User: The target is a thioesterase from Xanthomonadales; the sequence may be just one domain of it.
Target sequence: MPVRWRDLDAFNHVNNSKYLSYLEEARLHWMLTVPGMGMDDHVAPVVAAAQLNYRRPITWPSEVVIELFVERLGNTSLTVGHRIVDAKDPQALYCDGHVIMVWIDRESGAAAPLPRPVRDACRAQ
Starting binder: SDYSGVILFPGEGGVSRDLLRRVLERYPGTPIYLPLDDDRFVPLTEATFRRYFAAYGPDLAEAFRAALAALSPEERALIERYFVR

A model of the two together, with the target as the first chain:
Amino acid sequence: MPVRWRDLDAFNHVNNSKYLSYLEEARLHWMLTVPGMGMDDHVAPVVAAAQLNYRRPITWPSEVVIELFVERLGNTSLTVGHRIVDAKDPQALYCDGHVIMVWIDRESGAAAPLPRPVRDACRAQ
Amino acid sequence: SDYSGVILFPGEGGVSRDLLRRVLERYPGTPIYLPLDDDRFVPLTEATFRRYFAAYGPDLAEAFRAALAALSPEERALIERYFVR
Repeated sequence: MPVRWRDLDAFNHVNNSKYLSYLEEARLHWMLTVPGMGMDDHVAPVVAAAQLNYRRPITWPSEVVIELFVERLGNTSLTVGHRIVDAKDPQALYCDGHVIMVWIDRESGAAAPLPRPVRDACRAQ
Repeated sequence: SDYSGVILFPGEGGVSRDLLRRVLERYPGTPIYLPLDDDRFVPLTEATFRRYFAAYGPDLAEAFRAALAALSPEERALIERYFVR
């Protein structure tokens, strides 16, 4: 059974919901650095699925790093992986997972190809 | 680099010089972002470094500049165009 982010207090004394919120914000801000993400009102990304795996509890307060990377680049979709690691010891993995984003034509509601600038930014890695 | 970007969350005490140096050395060629406030992240560039981290001394400034130089010109221009003038 998947564990919801909002249930973290039952499994961890650290405010993990704060890191989940930052992960969501970090993904949005990373995408906003890509030209064309917010410039075309006819095509927009939506989150189609997410997976989160809790590996070890985070003790508050902790210094952490969120690593973002492209796991899969599809025609209409992008899978963005993430890892939350300890800032002082990157071998200490707290959380990992991914988010699958699909680009949608706002008018038709159908899946649409990734905008070229988005594809190019993901491929440059 | 295997990373599209790295976001550094320094905790409640802010960004320490040692933490920043470790991150710069650990992720060469990767865009690094810092939280500016609740709603914004800023890319770590020469301009934002000068504004926010000028007190860190020449050793850290050198490490930061080396990390920026490892980005492609296109990546650097893109980041600077949208988050730093």
The structures and binding outcomes discussed here are all computed estimates, not measurements. The first step is F83S, in a loop near the binder's C-terminus. Does this variant retain less predicted affinity for the target than the starting design?

Advisor: Yes, it is predicted to retain less. In the starting design, the binder's Phe83 only grazes the target's Thr33. With Ser83, the model no longer settles on a reliable bound arrangement, so there are no new contacts to compare. Swapping a large aromatic side chain for a small polar one may cost greasy surface, but so slight a contact doesn't really explain the result. The starting design remains the best so far.

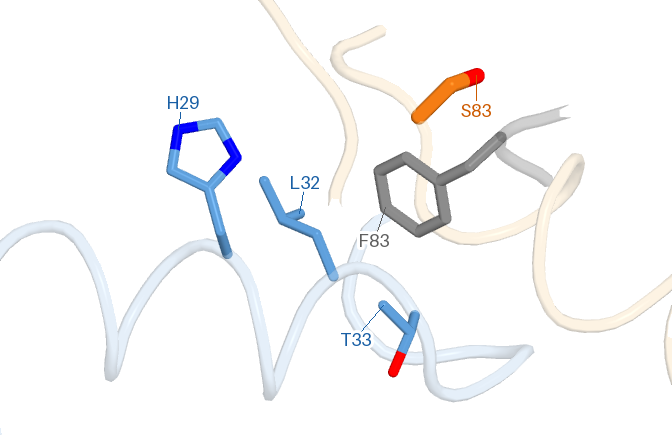
Close-up of F83S, with the old side chain in gray, the new one in orange and target residues His29, Leu32 and Thr33 in blue. Each close-up shows one of several predicted models, with close polar atoms joined by dashes; some don't hold up in repeat predictions, and the text doesn't count them.

User: The next step goes back to Asp39, on the binder's third strand, and tries D39Y. Does the binder become less sticky toward the target?

Advisor: Yes, less sticky, by prediction. Asp39 uses its backbone, not its side chain, to hydrogen-bond the target's His29. The Tyr39 variant gives no dependable pose, so the fate of that bond is unknown. Tyrosine is much bulkier than aspartate and lacks its charge, so it may not fit this spot, though that is only an inference. The replacement is not kept.

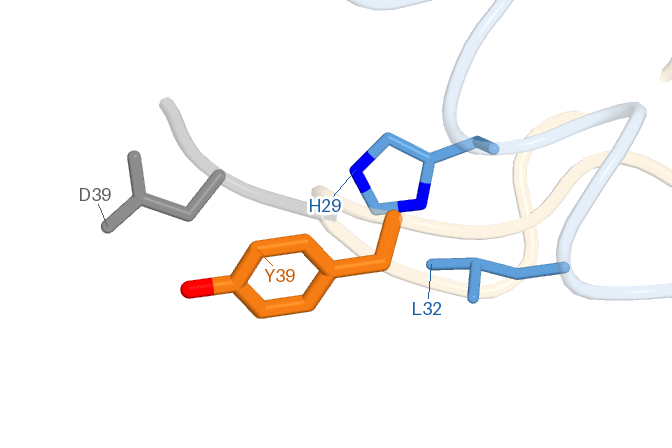
Close-up of D39Y beside target residues His29 and Leu32.

User: Now R26K, on the binder's first helix. Stronger binder, weaker binder, or no change?

Advisor: Weaker binder, according to the prediction. The side chain of Arg26 hydrogen-bonds the backbone of the target's Ala87 and rests against Pro90. Lysine keeps the positive charge, yet the model can't place the variant with confidence. A plausible reason is that lysine has fewer hydrogen-bonding groups than arginine, so charge alone may not be enough here. The best design so far keeps Arg26.

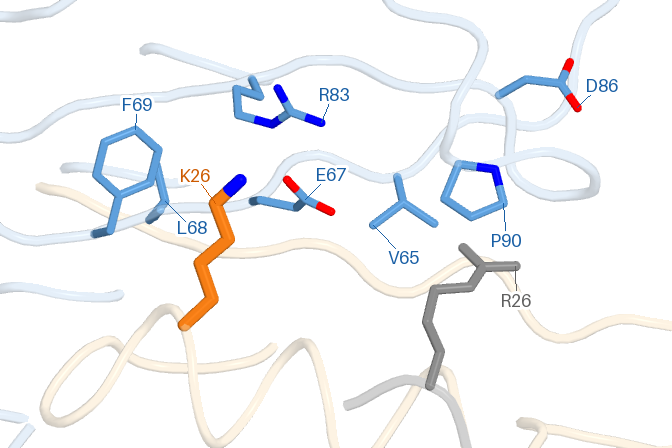
Close-up of R26K, with target residues including Val65, Glu67, Asp86 and Pro90.

User: Next is F9P, on the binder's first strand. Is the target bound less tightly after it?

Advisor: Yes, less tightly, as modelled. Phe9 lies against the target's Tyr22, Val64 and Ile66, and its backbone pairs with that of Val64. No trustworthy pose comes back for Pro9. The likely loss is the large aromatic ring that covers this greasy patch, since proline is far smaller. Phe9 stays.

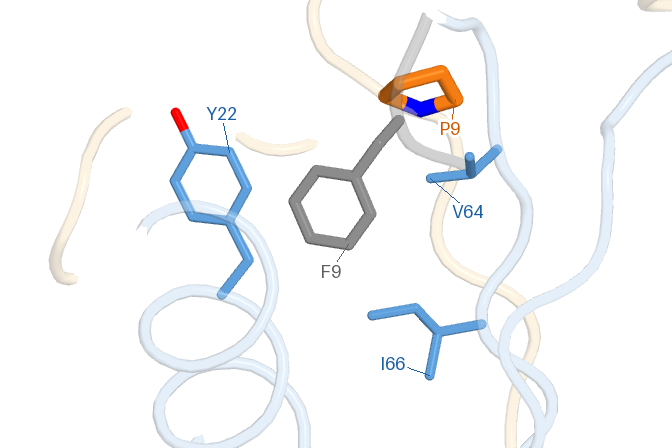
Close-up of F9P beside target residues Tyr22, Val64 and Ile66.

User: Then R40K, on the third strand, next to Asp39. Does it improve complementarity with the target?

Advisor: No, predicted binding worsens. Arg40 makes only marginal contact with the target's His29, and lysine carries the same positive charge. The variant lacks a confident bound pose, and the contacts don't explain why so mild a replacement should matter. The best design so far is still the starting one.

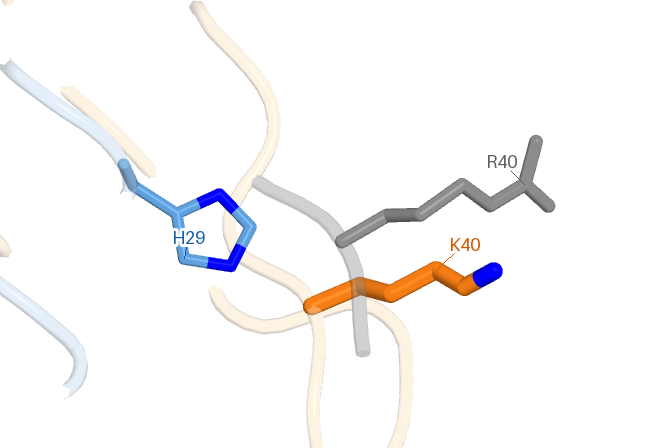
Close-up of R40K beside target residue His29.

User: The next step pairs D39Y with a second replacement on the same strand, F41K. Does the double variant retain less affinity than the best design so far?

Advisor: Yes, it is expected to retain less. Phe41 sits against the target's Glu25, Ala26 and His29, while the backbone of Asp39 bonds to His29. With both residues changed, the interface can't be modelled reliably. Lysine could in principle attract Glu25, but it gives up the aromatic surface of Phe41. D39Y already does worse alone, so this step can't show what F41K contributes. Neither is carried forward.

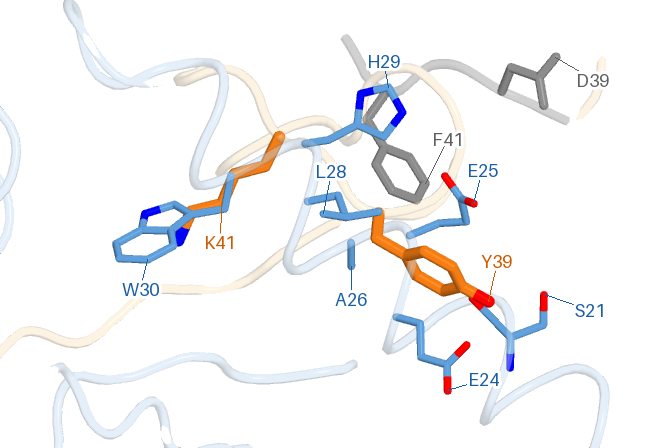
Close-up of D39Y and F41K, with target residues including Glu25, Ala26 and His29.

User: Now another pair: I7W on the first strand and F41H on the third. Does the binder become less sticky?

Advisor: Yes, it is predicted to be less sticky. Ile7 packs against the target's Ala26 and Leu68 and pairs backbone to backbone with Ile66; Phe41 covers Glu25, Ala26 and His29. The variant yields no firm pose. Tryptophan may be too large for the space isoleucine fills, and histidine is more polar than phenylalanine, but the two are not tested apart. Both original residues remain.

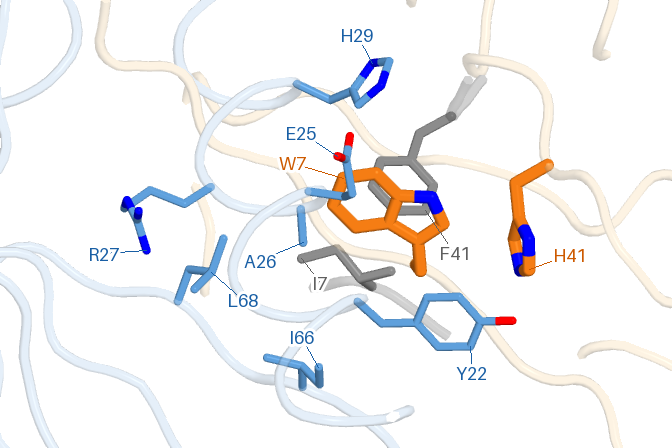
Close-up of I7W and F41H, with target residues including Ala26, His29, Ile66 and Leu68.

User: The next step returns to Phe9 with F9A. Which bin: stronger, weaker, or no change?

Advisor: Weaker, by prediction. Phe9 starts from the same contacts with the target's Tyr22, Val64 and Ile66, and the model again loses confidence in the bound state. Alanine, like proline, is small and has no ring. Both results fit the inference that this patch needs a large aromatic side chain. Phe9 is retained.

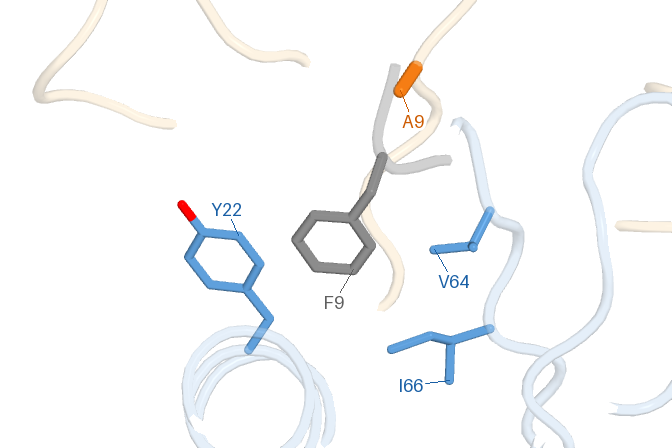
Close-up of F9A beside target residues Tyr22, Val64 and Ile66.

User: Next, Ile7 is replaced on its own, by I7R. Is the target bound less tightly?

Advisor: No, about equally tightly in the prediction, but in a different pose. Ile7 no longer sits by Ala26, Leu68 and Ile66. Instead, Arg7 pairs through its backbone with the target's Ala50 and packs on Leu52. A charged side chain probably suits the original greasy surroundings poorly, which could favor the move. The similar outcome therefore doesn't show that arginine works at the original site. With no gain, the best design so far is unchanged.

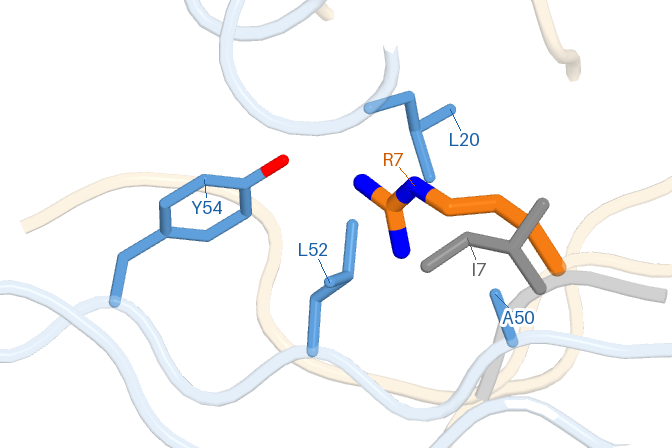
Close-up of I7R, with target residues Leu20, Ala50, Leu52 and Tyr54.

User: Now Y27R, in the loop after the first helix. Does it improve complementarity?

Advisor: No, predicted binding worsens. Tyr27 packs on the target's Val65 and Glu67 and also hydrogen-bonds Glu67. Arginine might be expected to attract that glutamate, yet the variant has no secure pose. One inference is that the opposite charge doesn't make up for losing the aromatic ring beside Val65. Tyr27 stays.

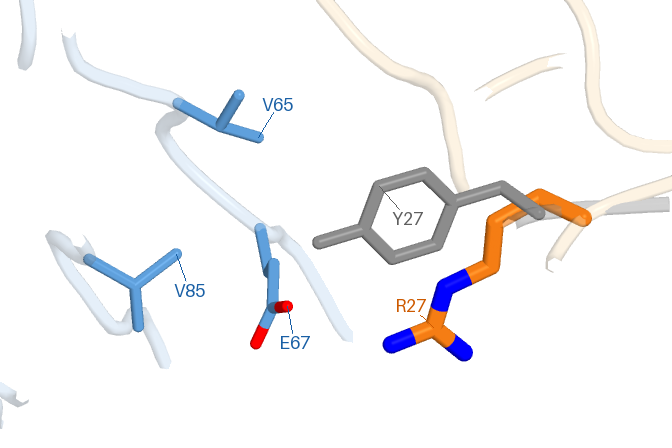
Close-up of Y27R beside target residues Val65, Glu67 and Val85.

User: Then E12M, in the loop after the first strand. Does the variant retain less affinity than the best design so far?

Advisor: Yes, less, as computed. Glu12 leans on the target's Trp60. Methionine could plausibly do the same, but the model finds no convincing arrangement for it. The replacement removes a negative charge, though the known contacts don't show why that should matter. Glu12 is kept.

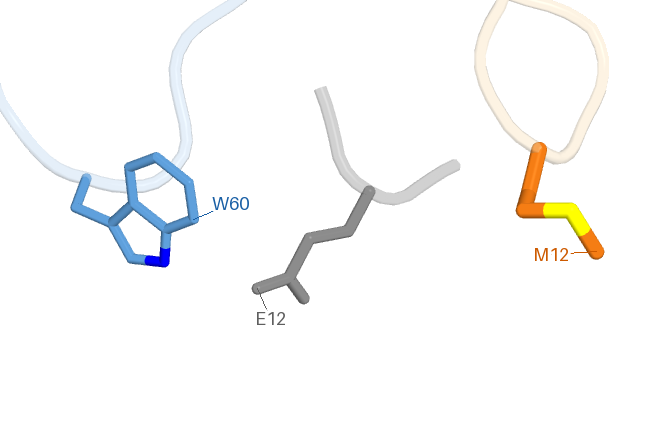
Close-up of E12M beside target residue Trp60.

User: Next is L8K, on the first strand between Ile7 and Phe9. Does the binder become less sticky?

Advisor: Yes, less sticky in the prediction. Leu8 has only faint contact with the target's Val64 and Val65, and Lys8 leaves the model without a clear bound pose. Putting a charge where a greasy side chain was may be unfavorable, but such weak contacts can't settle the matter. The starting design is still the one to beat.

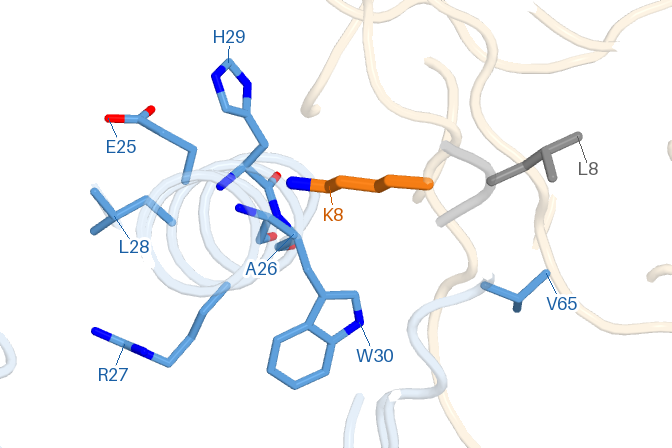
Close-up of L8K, with target residues including Ala26, His29, Trp30 and Val65.

User: Now S4L, near the start of the first strand. Stronger, weaker, or no change?

Advisor: Stronger, and by a large predicted margin. Ser4 touches the target's Trp30 and Gln125, hydrogen-bonds Gln125, and pairs its backbone with Leu68. Leu4 keeps the backbone pairing and the packing on Trp30 and Gln125, gives up the hydrogen bond to Gln125, and adds packing on Leu68, Phe69 and Val70. Ile7 loses its packing on Leu68. The likely reason for the gain is that a larger, greasy side chain suits these mostly hydrophobic neighbors better than a small polar one. S4L is carried forward, giving a new best design so far.

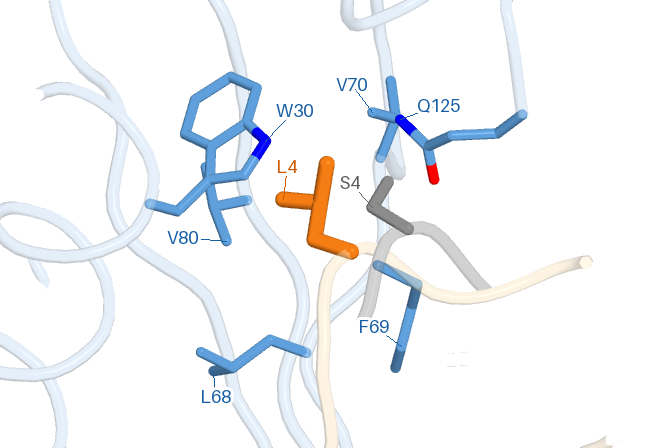
Close-up of S4L, with target residues including Trp30, Leu68, Phe69, Val70 and Gln125.

User: On top of S4L, the next step makes E75R, on the fourth helix. Is the target bound less tightly?

Advisor: No, more tightly, by prediction. Neither Glu75 nor Arg75 holds a steady contact with the target, so the benefit can't be traced to a direct interaction. The whole pose shifts: the binder's Leu78 gains packing on Thr33 and Tyr82 on Leu32, while Leu19 loses Ala87. The reversed charge may favor this placement, but the contacts don't establish that. E75R joins S4L in the best design so far.

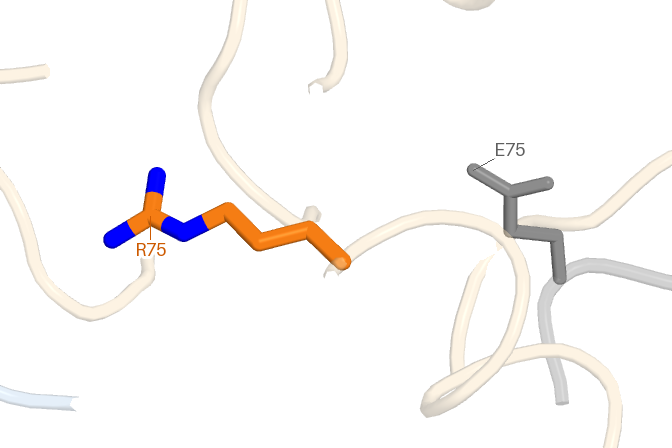
Close-up of E75R; no target residue is close enough to be drawn.

User: The next step combines L19M, on the first helix, with Y33F, on the second strand. Does the pair improve complementarity?

Advisor: Yes, predicted binding improves. Leu19 packs on the target's Glu63; Met19 does so too and also reaches Ala87. Tyr33 packs on His29; Phe33 keeps that and adds Thr33. Elsewhere, Ile7 loses side-chain packing on Ile66, and Glu12 loses Pro61. Methionine's flexibility and phenylalanine's lower polarity may help, but the step can't divide the credit between them. Both are carried forward.

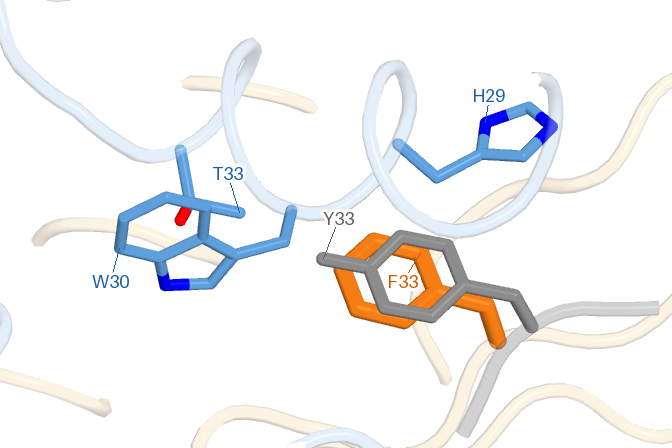
Close-up of Y33F beside target residues His29, Trp30 and Thr33.

User: Now Y3P, in the loop just before the first strand. Does it retain less affinity than the best design so far?

Advisor: Yes, it is predicted to retain less. Tyr3 packs on the target's Glu67 and Phe69. Pro3 has only light contact with Leu68, Phe69 and Gln125, and the binder's Arg75 loses its packing on Ala124. Proline is smaller and has no aromatic ring, which probably leaves this edge less well covered. Tyr3 stays.

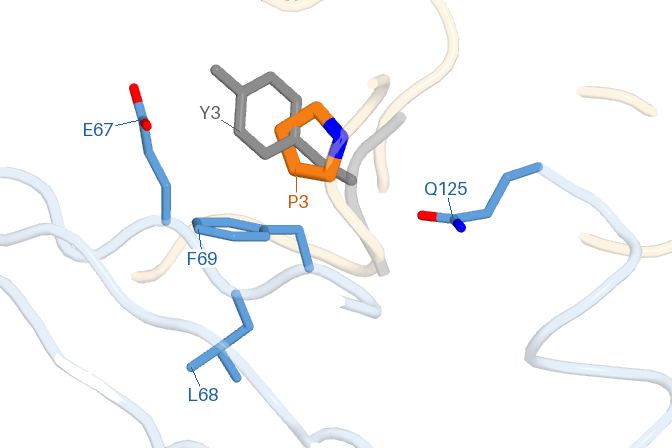
Close-up of Y3P beside target residues Glu67, Leu68, Phe69 and Gln125.

User: Next come I7V, on the first strand, and S16E, in the loop before the first helix. Does the binder become less sticky?

Advisor: Yes, much less sticky in the prediction. Val7 keeps the backbone pairing with the target's Ile66 and the packing on Ala26, but loses Leu68. Glu16 places a negative charge near the target's Glu63, where Ser16 makes only slight contact. Arg22 also loses Lys88, and Arg75 loses Ala124. A smaller side chain and like charges could both hurt, but their effects aren't separated. Neither replacement is kept.

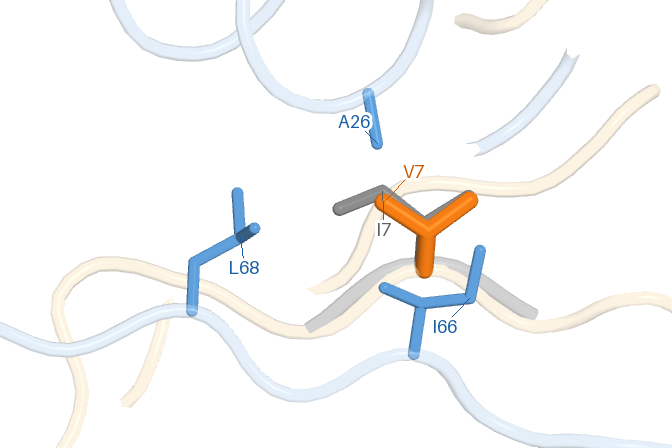
Close-up of I7V beside target residues Ala26, Ile66 and Leu68.

User: Which design comes out best overall, and what does this target want from a binder?

Advisor: The overall best is the starting design plus S4L, E75R, L19M and Y33F, and it is predicted to bind far better than the start.
Best design: SDYLGVILFPGEGGVSRDMLRRVLERYPGTPIFLPLDDDRFVPLTEATFRRYFAAYGPDLAEAFRAALAALSPERRALIERYFVR

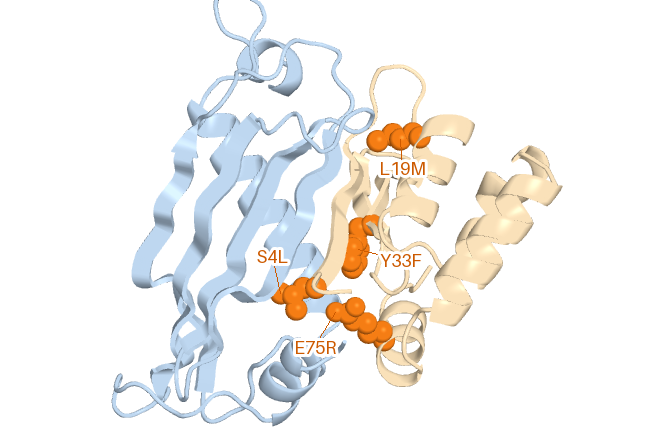
The whole final complex, with the target in pale blue, the binder in pale orange and the changed side chains as orange spheres.

The predictions favor a binder whose first strand pairs with the target's strand from Val64 to Val70 and covers it with greasy side chains. Position 4 carries the clearest lesson: leucine is strongly preferred to serine beside Trp30, Leu68, Phe69 and Val70. Position 9 wants a large aromatic, since proline and alanine both do worse. Position 7 appears to suit isoleucine: arginine goes with a different pose, while tryptophan and valine are tried only alongside other replacements.

Around that strand, the predictions favor tyrosine at position 3, against Glu67 and Phe69, and at position 27, where it both packs and hydrogen-bonds. Position 26 wants arginine, not merely a positive charge, to reach Ala87 and Pro90. Methionine at 19 and phenylalanine at 33 look helpful as a pair, and arginine at 75 helps for reasons the contacts leave unclear. Phe41 is worth keeping beside His29, though its replacements are never tested alone.

What to avoid is trimming the large side chains at positions 3 and 9, or trading Tyr27 for a charge. Adding negative charge near Glu63 is a reasonable worry, but not an isolated result. Positions 8, 12, 39, 40 and 83 also tolerate their tested replacements poorly, even where contact with the target is slight, so a weak contact is no guarantee that a position is free to change.